Editing a nanobody against an acyl carrier protein

The target is an acyl carrier protein from Methylococcaceae: MDKNTVIAQLAAHLQHSAPEQTGELTPDTPLLDDWFAHSMEVIQMVLFLEQRFGIKLGDADISADNFETLDALSDFVLAKLAG

The starting nanobody, numbered sequentially along its chain: QVQLQESGGGLVQAGGSLRLSCAASGGTSDIAVMGWFRQAPGKEREFVAASSVRDDNTYYADSVRGRFTISRDNAKNTVYLEMNSLKPEDTAVYYCAALRMWRDGSGRKEISFFWGQGTQVTVSS

All structures and binding effects here are inferred by computation, not observed in experiments.

The first mutant makes two edits to the starting design, our initial template: Y59D and F113D. The binder's Tyr59, in CDR2, rests on the target's Met40, while Phe113, in CDR3, lies against Ile43 and Ile62. For this pair, the model expects binding to fall. Asp59 trades Met40 for a hydrogen bond to the target's Gln44, Asp113 keeps only Ile62, and the binder's Trp115 loses its backbone hydrogen bonds. Carboxylates are probably poor substitutes for rings on this greasy surface, though the two effects cannot be separated.

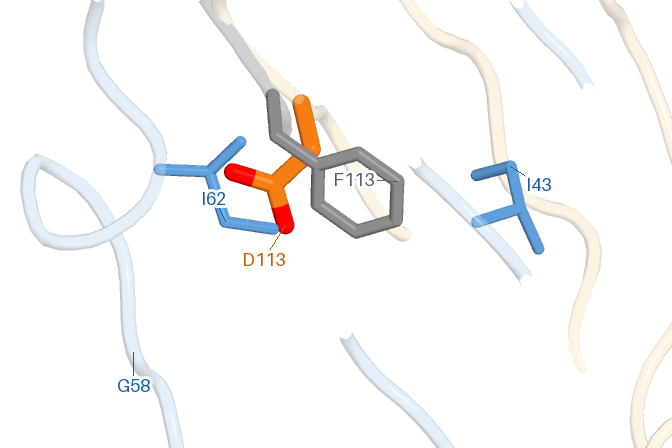
F113D near the target's Ile43, Gly58 and Ile62, with the old side chain gray, the new one orange and target residues blue. These views use one predicted model apiece and draw its polar contacts as dashes; the discussion ignores those that don't recur across predictions.

I111R changes a CDR3 isoleucine that nestles among the target's Ile62, Ser63 and Phe67. The mutation severely compromises predicted affinity. The model cannot place the binder reliably, so there are no new contacts to read. A long, charged arginine likely fits badly in this largely nonpolar spot.

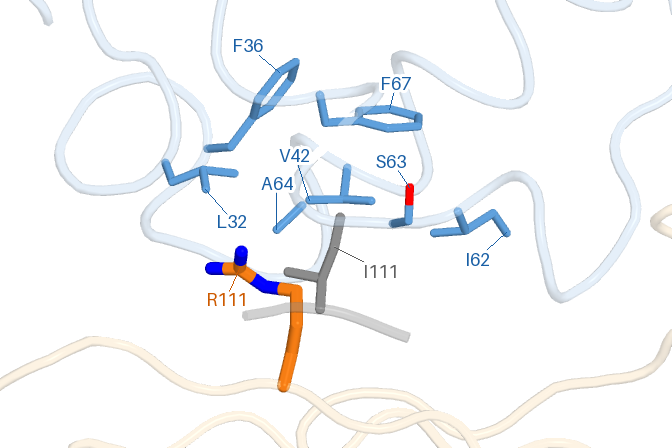
I111R with the target's Leu32, Ile62, Ser63 and Phe67.

F114N replaces a CDR3 ring that only grazes the target's Asp59. Carrying it, the binder is predicted to bind better than the template. Asn114 also just brushes Asp59. Elsewhere, the framework's Glu44 and Arg45 gain contacts with the target's Lys56, while Trp115 loses its backbone hydrogen bonds and Phe47 leaves Met40. A small polar residue may suit an acidic neighbor better than an underused ring does. F114N joins the template.

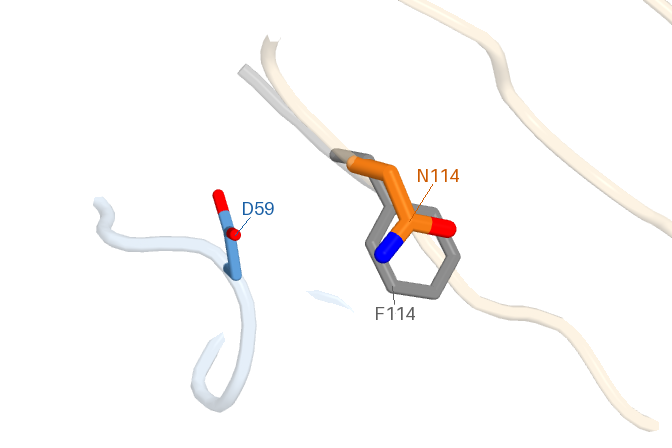
F114N beside the target's Asp59.

With F113I, the binder swaps the ring spanning the target's Ile43 and Ile62 for a branched side chain, and its computed affinity falls. Ile113 touches Ile62 but not Ile43, and the recently gained Lys56 contacts disappear. Being hydrophobic is apparently not enough here, and reach seems to matter too.

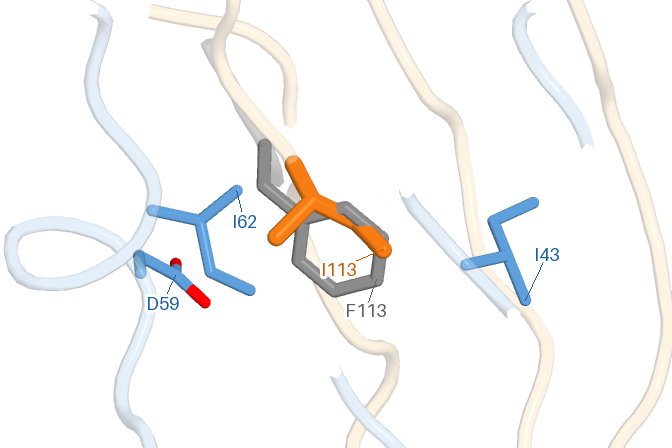
F113I with the target's Ile43, Asp59 and Ile62.

I111V trims one carbon from the side chain that meets the target's Ile62, Ser63 and Phe67. Predicted affinity turns out lower. Val111 sits against Ser63 and Ala64, having lost both large hydrophobic partners. Together with the arginine result, this suggests a site that is particular about both size and chemistry.

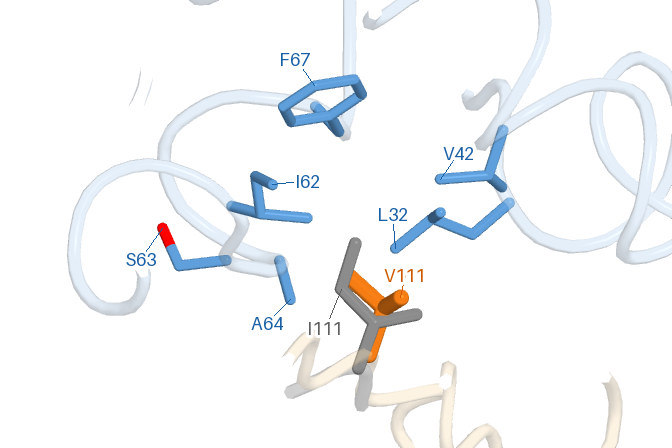
I111V among the target's Ile62, Ser63, Ala64 and Phe67.

Next is M101L, at a CDR3 methionine lying on the target's Ser39. Scored against the target, it shows a large loss in predicted affinity. Leu101 still touches Ser39, and the small shifts elsewhere do not explain so big a drop. Perhaps a flexible, unbranched chain fits against this helix in a way leucine cannot.

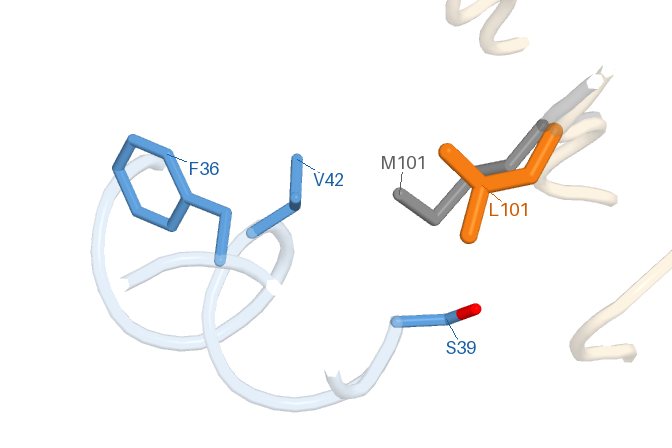
M101L near the target's Phe36, Ser39 and Val42.

L99D and F113K arrive together in CDR3, where Leu99 covers the target's Ser39, Val42 and Ile43, and Phe113 covers Ile43 and Ile62. The model expects binding to fall steeply, and it finds no dependable arrangement for the complex. Both edits put charge on the same hydrophobic patch, and either or both could be responsible.

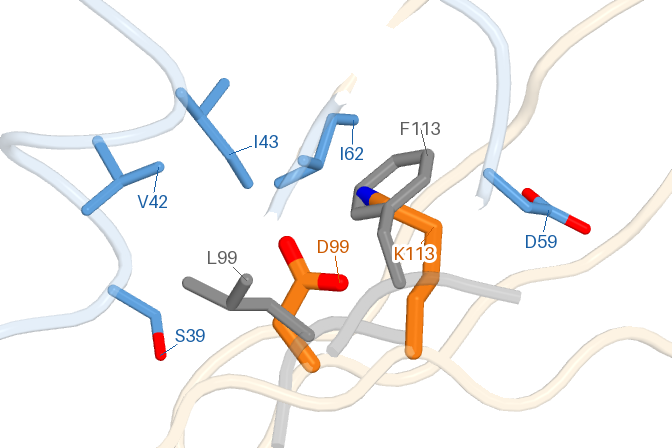
L99D and F113K with the target's Ser39, Val42, Ile43 and Ile62.

R100L alters a CDR3 arginine with no lasting contact to the target. The mutation leaves predicted affinity about where it was. Leu100 finds no partner either, so this side chain probably contributes little to the interface. The template keeps its arginine.

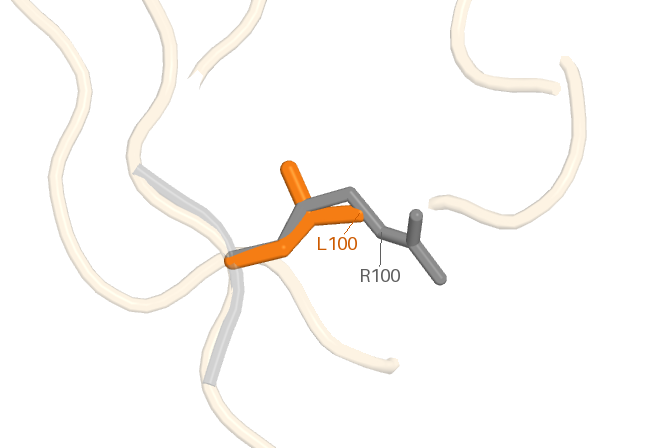
R100L, with no target residue close enough to draw.

S51L enlarges a CDR2 serine that lightly brushes the target's Met40. Carrying it, the binder is expected to bind much like the template. Leu51 makes no consistent contact. The binder's Asn114 and Trp115 gain hydrogen bonds while Glu44 and Arg45 lose contacts with the target's Lys56, changes that may cancel. The edit is not kept.

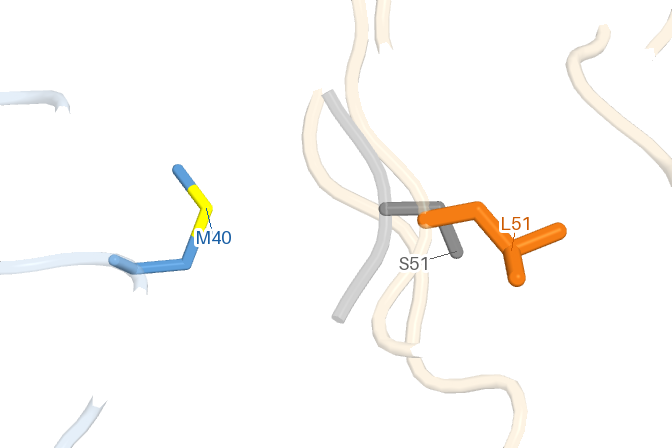
S51L near the target's Met40.

S52K and S112A modify two peripheral serines, one in CDR2 skimming the target's Ser39 and Met40, the other in CDR3 skimming Ile62. The binder's modelled affinity rises. The new residues touch the target just as lightly, but the framework shifts: Phe37 and Phe47 gain contact with the target's Ile43, and Gln39 hydrogen-bonds to Lys56 as Glu44 and Arg45 lose contacts there. The benefit may be indirect, and neither edit can be credited alone. Both enter the template.

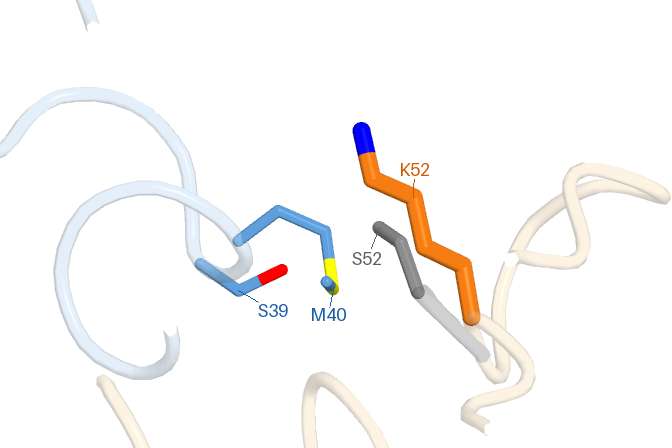
S52K beside the target's Ser39 and Met40.

The next mutant combines R103H and I111N in CDR3. Arg103 forms a salt bridge with the target's Asp33, and Ile111 fills the space by Ile62, Ser63 and Phe67. Predicted affinity turns out far lower, with no trustworthy structure to inspect. A shorter, mostly neutral histidine would struggle to keep the salt bridge, and asparagine is polar for a site that seems to prefer isoleucine. Their shares of the loss are unknown.

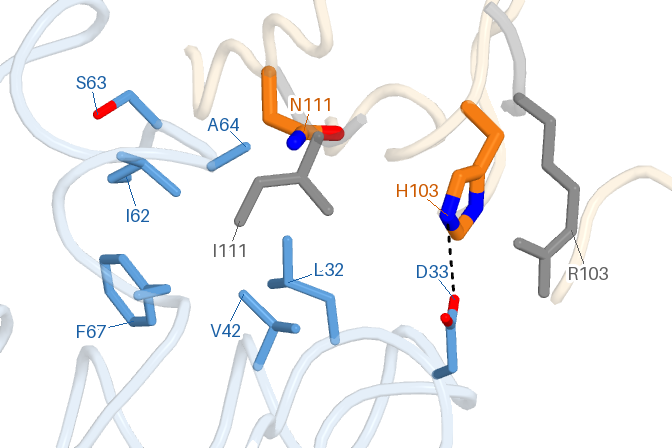
R103H and I111N with the target's Asp33, Ile62, Ser63 and Phe67.

V33A shrinks a CDR1 valine that now touches the target's Ser39 and Ile43. The model scores it as a loss in affinity. Ala33 hardly reaches either residue, and the binder's Phe113 also slips off Ile43. Removing two methyl groups probably leaves a gap over the target's helix.

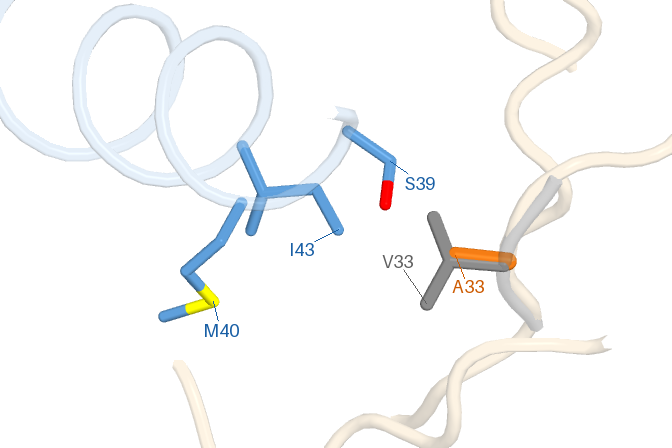
V33A facing the target's Ser39, Met40 and Ile43.

K109M and N114H both lie in CDR3. Lys109 leans on the target's Leu32 and hydrogen-bonds to its backbone, while Asn114, in the current template, hydrogen-bonds to Asp59. For this pair, the model expects binding to fall sharply. Met109 stays on Leu32 without the hydrogen bond, His114 only grazes Asp59, and the binder's Gln39 loses its bond to Lys56. The missing polar links plausibly outweigh some new packing elsewhere, though neither edit is isolated.

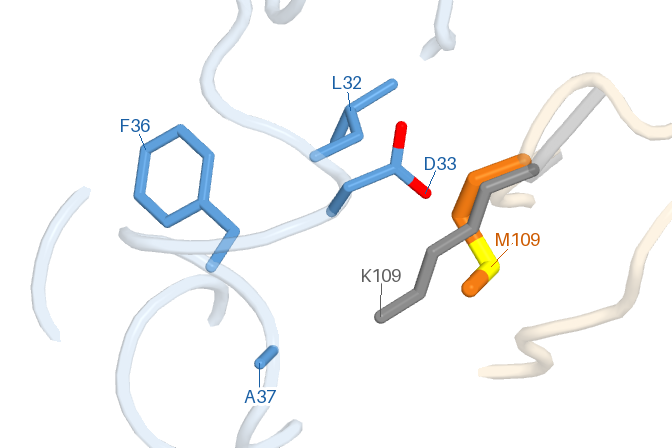
K109M near the target's Leu32, Asp33, Phe36 and Ala37.

V33I adds one carbon to the CDR1 valine over the target's Ser39 and Ile43. The mutation boosts predicted affinity. Ile33 holds both contacts and reaches Met40 as well, while the binder's Ala50 leaves Met40 and Leu99 leaves Ile43. The order of alanine, valine and isoleucine suggests that filling this space with nonpolar bulk pays off. V33I joins the template.

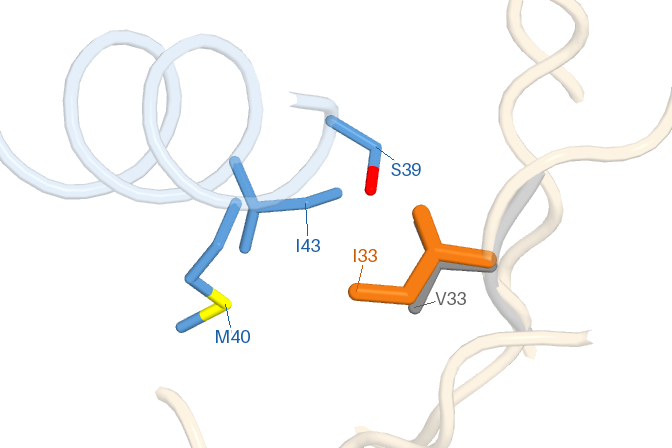
V33I facing the target's Ser39, Met40 and Ile43.

Y59I and F113L replace two rings with aliphatic chains: Tyr59 on the target's Met40, and Phe113 on Ile43 and Ile62. Carrying both, the binder is predicted to bind far worse than the template. Yet Ile59 keeps Met40, and Leu113 keeps both partners and adds the target's Val46. The binder's Phe47 does lose Met40 and Ile43, and Met101 loses His38. The rings may help seat their neighbors, but the loss cannot be assigned to one edit.

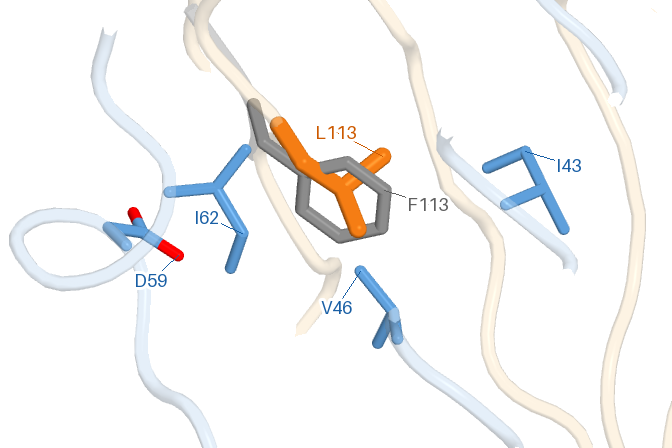
F113L with the target's Ile43, Val46, Asp59 and Ile62.

With Y59K, the binder changes only the tyrosine resting on the target's Met40, and its computed affinity falls sharply. Lys59 still touches Met40, but again the binder's Phe47 loses Met40 and Met101 loses His38. A flat aromatic face probably cradles the methionine better than a flexible, charged chain. This fits the earlier losses with aspartate and isoleucine here, although those came with other edits.

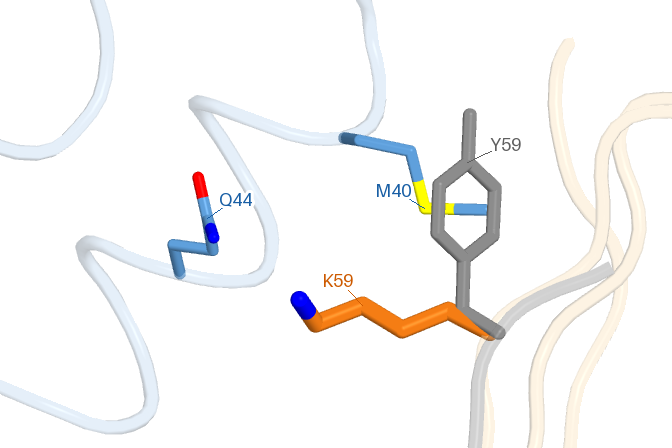
Y59K beside the target's Met40 and Gln44.

The best design carries V33I, S52K, S112A and F114N. It is predicted to bind far better than the start, with a confidently modelled interface.

Its sequence is: QVQLQESGGGLVQAGGSLRLSCAASGGTSDIAIMGWFRQAPGKEREFVAASKVRDDNTYYADSVRGRFTISRDNAKNTVYLEMNSLKPEDTAVYYCAALRMWRDGSGRKEIAFNWGQGTQVTVSS

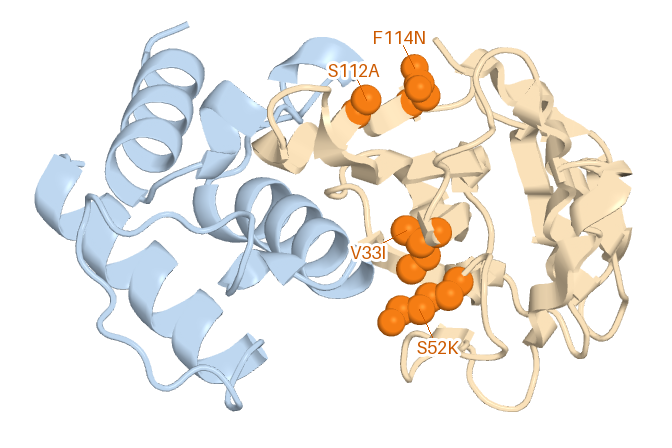
The final complex, with the target pale blue, the binder pale orange and side chains that differ from the start as orange spheres.

The predictions favor close, nonpolar coverage of the target's helix from Ser39 to Leu47 and of nearby Ile62 and Phe67. On the binder, that means isoleucine at 33 and 111, methionine at 101, and aromatic rings at 59 and 113. Leu99 and the framework's Phe37 and Phe47 complete the patch, though none was tested alone.

Around it, the favored design offers polar partners. The binder's Arg45, Arg103 and Arg108 pair with the target's Glu50, Asp33, and Asp65 and Glu68, respectively. Lys109 and Trp115 hydrogen-bond to target backbone, and a small polar Asn114 meets Asp59. Most of these links are modelled without being individually tested. Binder positions 51 and 100 look tolerant, and Lys52 and Ala112 are supported only as a pair. The predictions argue against putting charge on the hydrophobic patch, shrinking the side chains that fill it, or assuming that one greasy residue can stand in for another.